# Substitutions in a minibinder against a Rhizophagus exonuclease domain-containing protein

A tryptophan on a beta strand marked the binding site of the target, an exonuclease domain-containing protein from Rhizophagus. Beside that strand lay a leucine-rich helix. All structures and effects on binding described here were computed, and none was tested by experiment.

Target sequence: MSIKEPLVWIDCEMTGLDIKNDHIIEVAVLITDGDLNIIAEGPDFVIHQSKEVMDGMGDWCKKHHGESGLTSAVLDSNITTSEASNQIIEFLKKHIPKSKVAPLAELLTLVL

Starting 79-residue binder: RYFRMAQQGNNVEIELRAGEKPTEEDLEEMEDFIRSFLDGGEILSSSELPNDEDILEAREYTVRDSDGDEWSVTVLWDN

Folding the sequences together gives this model.
Amino acid sequence: MSIKEPLVWIDCEMTGLDIKNDHIIEVAVLITDGDLNIIAEGPDFVIHQSKEVMDGMGDWCKKHHGESGLTSAVLDSNITTSEASNQIIEFLKKHIPKSKVAPLAELLTLVL
Amino acid sequence: RYFRMAQQGNNVEIELRAGEKPTEEDLEEMEDFIRSFLDGGEILSSSELPNDEDILEAREYTVRDSDGDEWSVTVLWDN
Repeated sequence: MSIKEPLVWIDCEMTGLDIKNDHIIEVAVLITDGDLNIIAEGPDFVIHQSKEVMDGMGDWCKKHHGESGLTSAVLDSNITTSEASNQIIEFLKKHIPKSKVAPLAELLTLVL
Repeated sequence: RYFRMAQQGNNVEIELRAGEKPTEEDLEEMEDFIRSFLDGGEILSSSELPNDEDILEAREYTVRDSDGDEWSVTVLWDN
């Protein structure tokens, strides 16, 4: 039996490049084995941000997220950062050891 | 604009679409971020990794968490 630990992947779309000051607007989680076979598909949340935040993005972000439809989805979403974080943490607890969840939970708290 | 993280055991990879090389301030902010998500971790070493036209800066950090466990954190700043 393989001893390879699973990989946890967290992908975030953001309003800009500053982890501390920009906002996450979409977060998706995926768990694979060491050979990149999908073990579990986690949630993919579009997270609400205000029109003021979305209007404050740089031109590249406004164009890119507007064209993809993400800006509209963000404005329409009812999902908060706290709700997304909590649900992602619960998902991770089902699939990885507790000792490996804690750093991910802290990371999510810092970025969300 | 994106932030991606992958974790396997005590190995973490963080990938950012930065568009330019990190400044010294950006590097300090990343170190603070690493120390924070590893619960007050101590950075034991840091070193540059090879980069190319698609990866503007790459660094590897060895970090000891508050429990004494060692982590390898790799950070990539993408073009």

The binder's first strand paired with the target strand from Val8 to Met14, while its first helix lay against the target's helical surface from Pro103 to Val111. Each trial introduced substitutions into the template, meaning the best design up to that point. Below, residues belong to the binder unless identified as the target's.

Trial 1. Tyr2 to Phe, Gln7 to His and Asn10 to Pro weakened predicted binding. His7 preserved strand pairing with target Val8, but the hydrogen bonds that Gln7 and Asn10 had made to target Lys100 both disappeared. Position 2 remained marginal to the interface, so the lost polar contacts were the likelier cause.

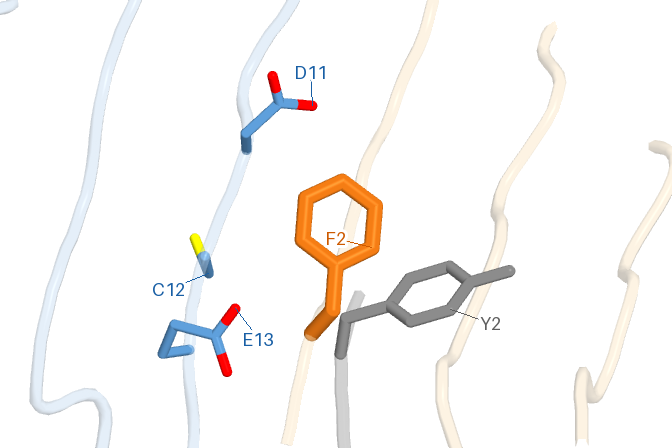
Tyr2 to Phe is shown near target Asp11, Cys12 and Glu13, with the old side chain gray, the new one orange and target residues blue. In every panel, a dashed line is a polar contact in that particular model; a bond that most other predictions lack is treated as absent in the text.

Trial 2. With Tyr2 to Leu, Phe3 to Glu and Gly9 to Arg, predicted affinity fell. Phe3 had paired with the backbone of target Cys12 and rested against target Ile19 and Val111, whereas Glu3 found no lasting partner. The hydrogen bond from Gly9 to target Glu5 also vanished, and the binder docked differently. A carboxylate probably suited the nonpolar surroundings of position 3 poorly.

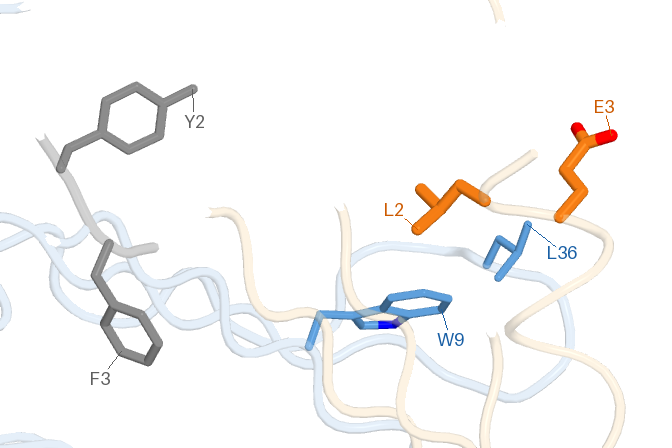
Phe3 to Glu and Tyr2 to Leu are shown with target Trp9 and Leu36, the old binder overlaid on the new pose.

Trial 3. Gln8 to Asn, Met30 to Phe and Trp71 to Phe gave a far poorer predicted binder. In the template, Gln8 hydrogen-bonded to the backbone of target Glu5, Met30 grazed target Ile19, and Trp71 covered target Pro103. The variant could not be placed reliably on the target, leaving no new contacts to explain the loss.

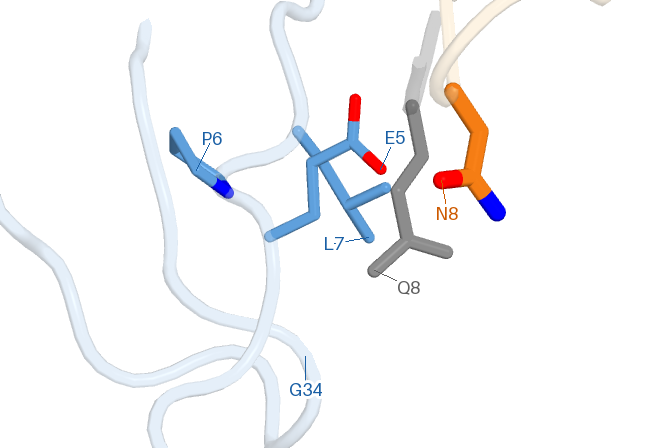
Gln8 to Asn is shown with target Glu5, Pro6 and Leu7.

Trial 4. Predicted affinity decreased sharply after Gln7 to Arg, Gln8 to Glu and Asp32 to His. No dependable binding arrangement emerged. Both glutamines had hydrogen-bonded to the target backbone while Asp32 had no regular contact, which made the strand substitutions the more plausible cause.

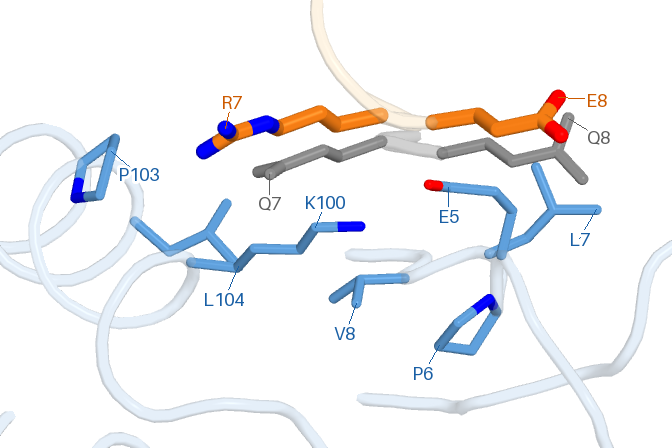
Gln7 to Arg and Gln8 to Glu appear beside target Glu5, Val8, Lys100 and Leu104.

Trial 5. Tyr2 to Ser, Phe3 to Met and Glu29 to Asp strengthened predicted binding. On the binder helix, Glu29 had sat near the like charge of target Asp18, and the shorter Asp29 formed a salt bridge with target Lys20. Met3 retained pairing with target Cys12 and contact with target Val111, while Ser2 stayed peripheral. The salt bridge may have helped, though its effect was not isolated. This design became the template.

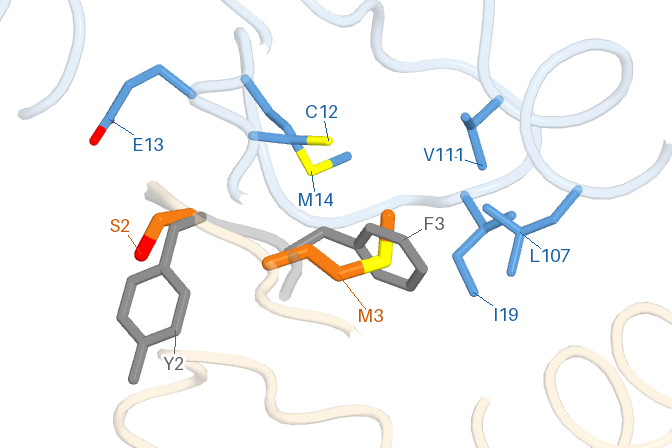
Phe3 to Met and Tyr2 to Ser are drawn with target Cys12, Glu13, Ile19 and Val111.

Trial 6. The modelled interface deteriorated with Gln7 to His and Gln8 to Arg. Arg8 added a salt bridge to target Glu5, but His7 again lacked the hydrogen bond to the backbone of target Lys100. The binder helix also lost contacts with target Pro103 and Glu106. These losses apparently outweighed the new charge pair.

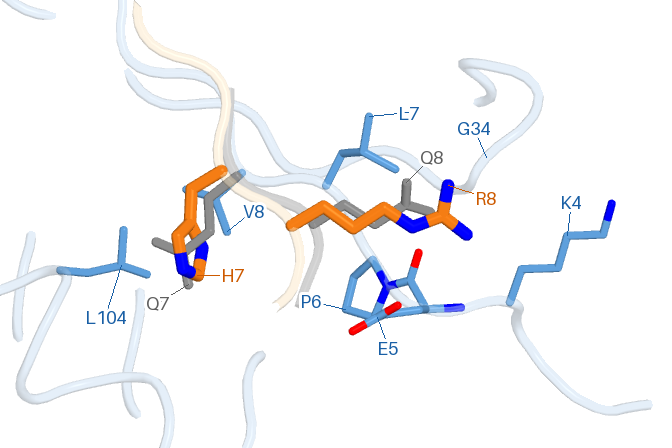
Gln8 to Arg and Gln7 to His are shown with target Glu5, Leu7, Val8 and Leu104.

Trial 7. Predicted binding was weaker after Phe33 to Ser and Trp71 to Asp. The Phe33 ring had spanned target Ile19, Leu107, Leu110 and Val111, a surface that serine scarcely reached. Target Pro103 lost its contacts with both position 71 and Leu38. The small polar replacements probably left too much hydrophobic surface uncovered.

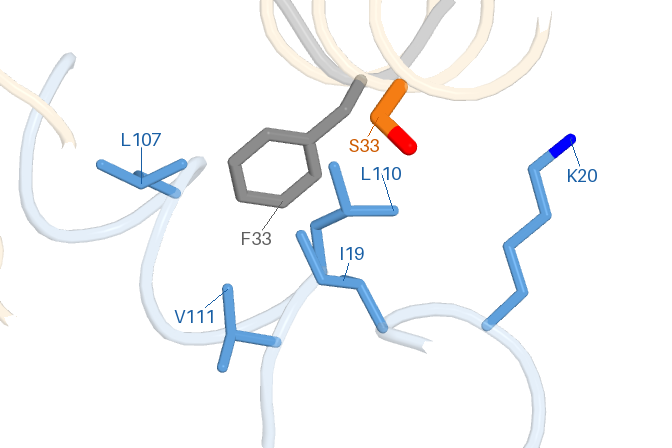
Phe33 to Ser appears among target Ile19, Lys20, Leu107, Leu110 and Val111.

Trial 8. Gln8 to Leu, Phe33 to Arg and Phe37 to Trp produced a poorer predicted binder. Leu8 still lay against target Glu5 and Leu7, but its side chain could not hydrogen-bond. Arg33 gave up target Leu107 and Val111 and brought a charge to a largely nonpolar patch. Trp37 reached target Leu107 and Leu110, seemingly without compensating.

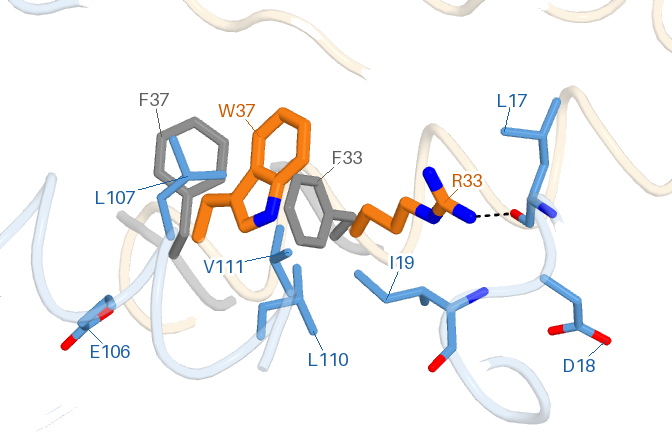
Phe33 to Arg and Phe37 to Trp are drawn with target Ile19, Glu106, Leu107, Leu110 and Val111.

Trial 9. Following Arg4 to Tyr, Gln8 to Lys and Trp71 to Tyr, predicted affinity decreased. Tyr4 touched target Asp11 but could not replace the salt bridge, and hydrogen bonds from positions 7, 8 and 10 to target Glu5 or Lys100 were lost. Tyr71 stayed on target Pro103, and Ser2 gained a hydrogen bond to target Glu13. The missing polar links offered the simplest explanation.

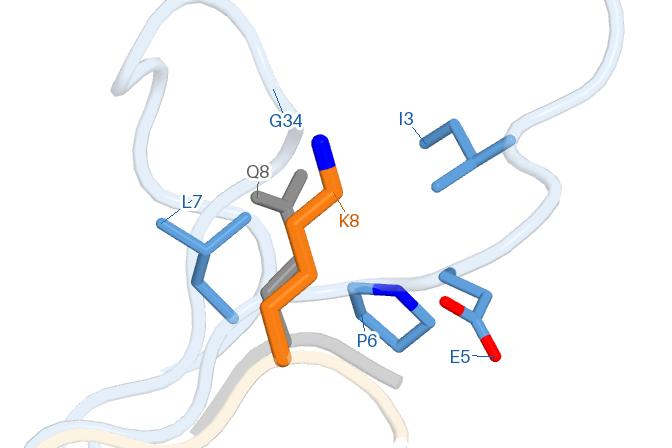
Gln8 to Lys is shown beside target Glu5, Pro6 and Leu7.

Trial 10. With Met5 to Ile and Phe37 to Tyr, predicted affinity rose. Ile5 kept the backbone pairing with target Ile10, although its packing narrowed to target Leu107. Tyr37 also contacted that leucine, and exchanged target Glu106 for target Pro103 and Leu104. Isoleucine's preference for strands or the ring's more hydrophobic neighbours could have contributed. Both substitutions entered the template.

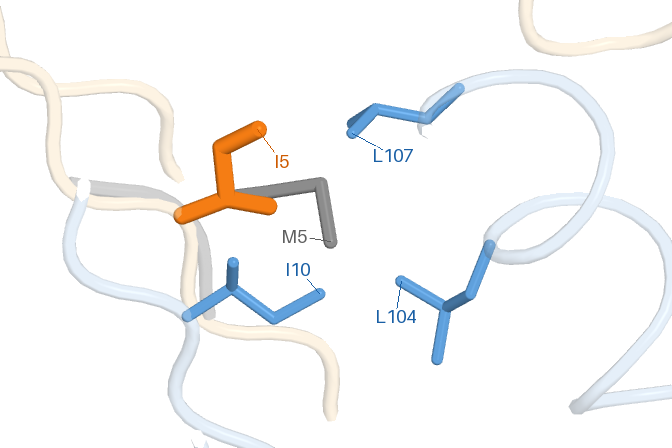
Met5 to Ile appears with target Ile10, Leu104 and Leu107.

Trial 11. Met30 to Ile, Phe33 to Met and Tyr37 to Met improved the modelled interface. Both new methionines touched target Leu107, and Met37 also met target Pro103, but they reached less of the target than the rings had. Ile30 only brushed target Ile19. Elsewhere, Met3 regained contact with target Val111 and Arg1 lost a hydrogen bond to target His65. Flexible side chains may have fitted better, but the contacts did not clearly explain the gain. All three substitutions were carried forward.

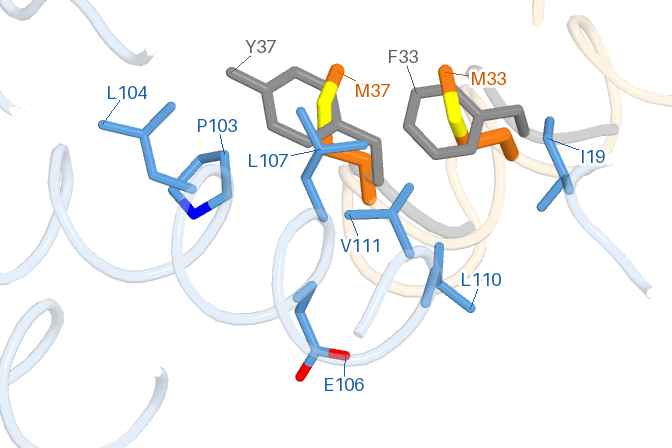
Tyr37 to Met and Phe33 to Met are shown with target Ile19, Pro103, Leu107 and Leu110.

Trial 12. Predicted affinity fell with Arg1 to Leu and Asp29 to Glu. Leu1 maintained backbone pairing with target Met14 but no longer touched target Gly16. Glu29 lay against target Lys20 without the salt bridge and, like Asp29 in the template, was close to target Asp18. That repulsion was probably now less well offset.

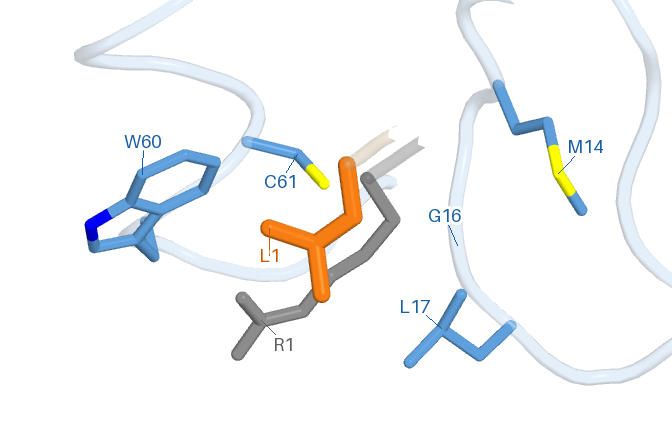
Arg1 to Leu is drawn with target Met14, Gly16, Leu17, Trp60 and Cys61.

Trial 13. Arg1 to Leu, Asp29 to Glu and Asp78 to Glu made predicted binding weaker. Leu1 reproduced the contacts of arginine, and position 78 stayed off the interface. The clearest change, and a plausible contributor, was again the loss of the salt bridge between position 29 and target Lys20.

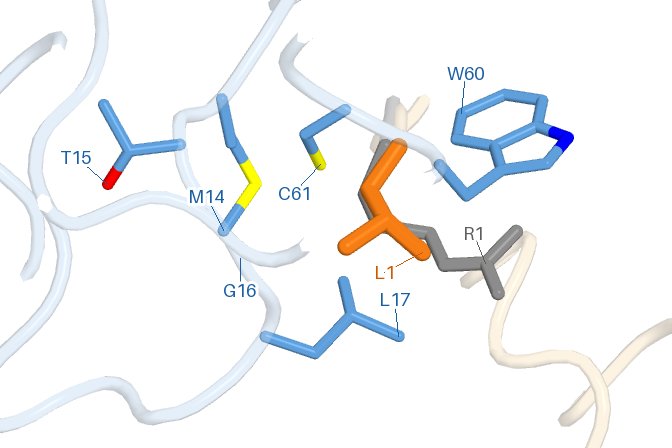
Arg1 to Leu appears beside target Met14, Thr15, Leu17 and Trp60.

Trial 14. The design with Arg1 to Leu, Leu16 to Val and Glu57 to Tyr was a poorer predicted binder. Leu1 remained on target Trp60 and Cys61 but withdrew from target Gly16 and Leu17. Val16 lost a glancing contact with the same leucine, and the Met3 side chain left target Cys12. Position 57 had no steady partner in either design, so looser packing around the start of the strand may have been responsible.

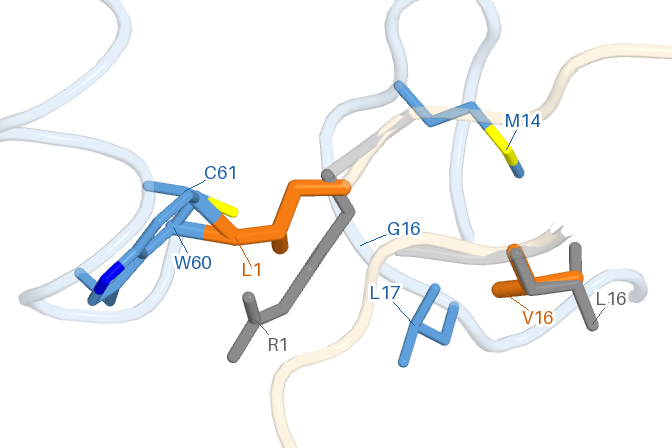
Arg1 to Leu and Leu16 to Val are shown with target Gly16, Leu17, Trp60 and Cys61.

Trial 15. After Ser36 to Asn, Met37 to Arg and Trp71 to Tyr, the modelled interface deteriorated. Asn36 lost target Leu110, and Arg37 contacted target Glu106 and Leu110 in place of target Pro103 and Leu107. Tyr71 held its contact with the proline, and Ile14 gained one with target Leu107. Arginine was probably a poor match for the nonpolar spot that methionine had filled.

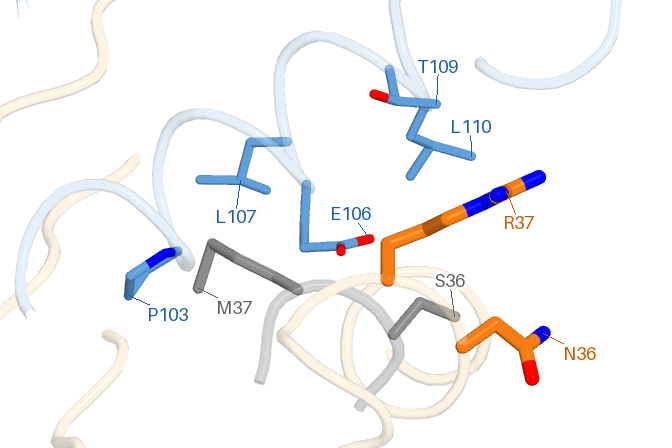
Met37 to Arg and Ser36 to Asn are drawn with target Pro103, Glu106, Leu107 and Leu110.

Trial 16. Arg1 to Leu together with Asn79 to Gln decreased predicted affinity. Position 1 kept the same target partners and position 79 had none, so the contacts did not account for the result. Repeated losses with Leu1 suggested a preference for arginine, although this substitution was not made alone.

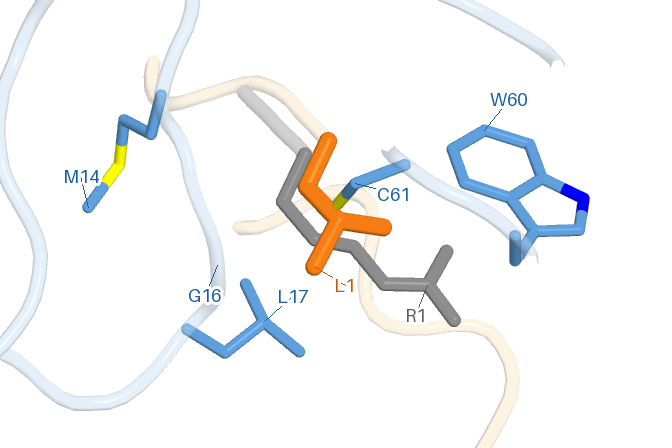
Arg1 to Leu is shown among target Met14, Gly16, Leu17, Trp60 and Cys61.

Trial 17. Predicted binding was much weaker with Ile5 to Thr, Gln8 to Met and Leu16 to Pro. Thr5 still paired with target Ile10 but no longer packed against it, and Met8 lost the hydrogen bond to target Glu5. Pro16 remained at the fringe near target Leu17. Because proline lacks a backbone amide hydrogen, it may have disrupted the binder's second strand.

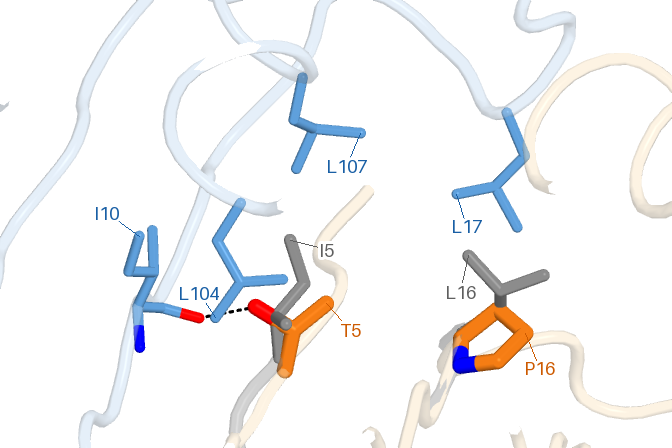
Ile5 to Thr and Leu16 to Pro appear with target Ile10, Leu17, Leu104 and Leu107.

Trial 18. With Ile5 to Asn, Leu16 to Met and Ala18 to Gly, predicted affinity fell steeply. Asn5 lost both the strand pairing and the packing against target Ile10 and Leu107. The binder adopted another pose, with Met16 against target Met14, Leu17 and Ile19. As with threonine, a polar residue at position 5 probably suited its hydrophobic neighbours poorly.

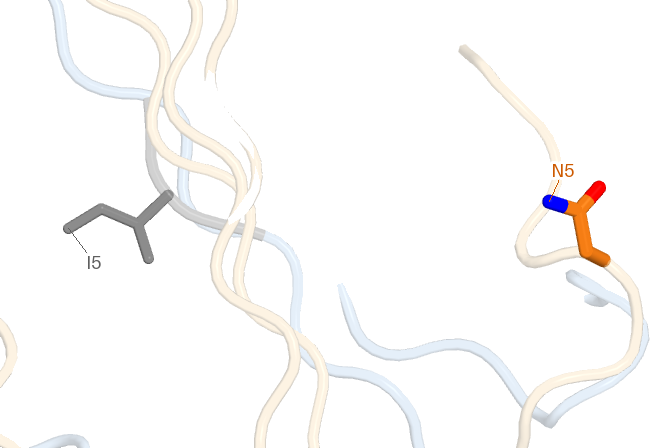
Ile5 to Asn is shown with the old binder overlaid on the new pose and no target residue near enough to draw.

The best design overall came from trial 11 and was a far better predicted binder than the starting sequence, with a confidently modelled interface. It differed from the start in carrying Ser2, Met3, Ile5, Asp29, Ile30, Met33 and Met37.

Final binder sequence: RSMRIAQQGNNVEIELRAGEKPTEEDLEDIEDMIRSMLDGGEILSSSELPNDEDILEAREYTVRDSDGDEWSVTVLWDN

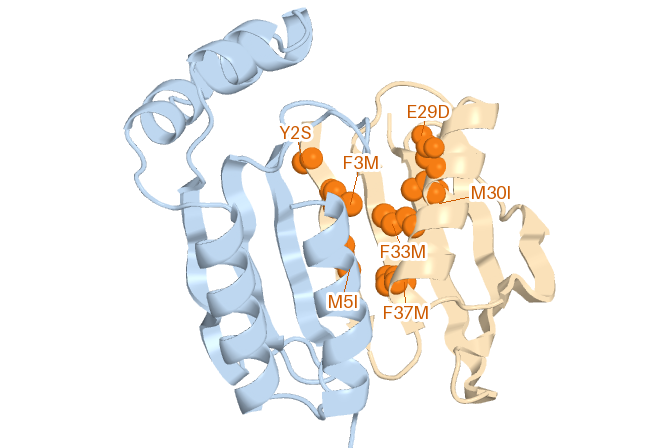
The whole final complex is shown with the target pale blue, the binder pale orange and side chains that differ from the start as orange spheres.

Because substitutions always came in groups, the preferences at single positions were inferred. The predictions favored a binder strand whose positions 1, 3, 5 and 7 paired with target Met14, Cys12, Ile10 and Val8, respectively. Positions 3 and 5 did best with hydrophobic side chains, namely methionine and isoleucine. Around them, the favored designs kept Arg1 against target Trp60 and Arg4 beside target Trp9 and Asp11, with Gln7, Gln8 and Asn10 hydrogen-bonded to target Lys100 or Glu5.

On the helix, the predictions favored sizeable uncharged side chains at positions 33 and 37 over target Leu107, with methionine at both in the best design. Ser36 met target Leu110, Leu38 and the strand residue Trp71 covered target Pro103, and aspartate at position 29 formed the salt bridge to target Lys20 that glutamate did not. The predictions argued against charges at positions 3, 33 and 37, small polar residues at 5, 33 and 71, leucine at 1, proline within the second strand, and replacement of either glutamine at 7 and 8.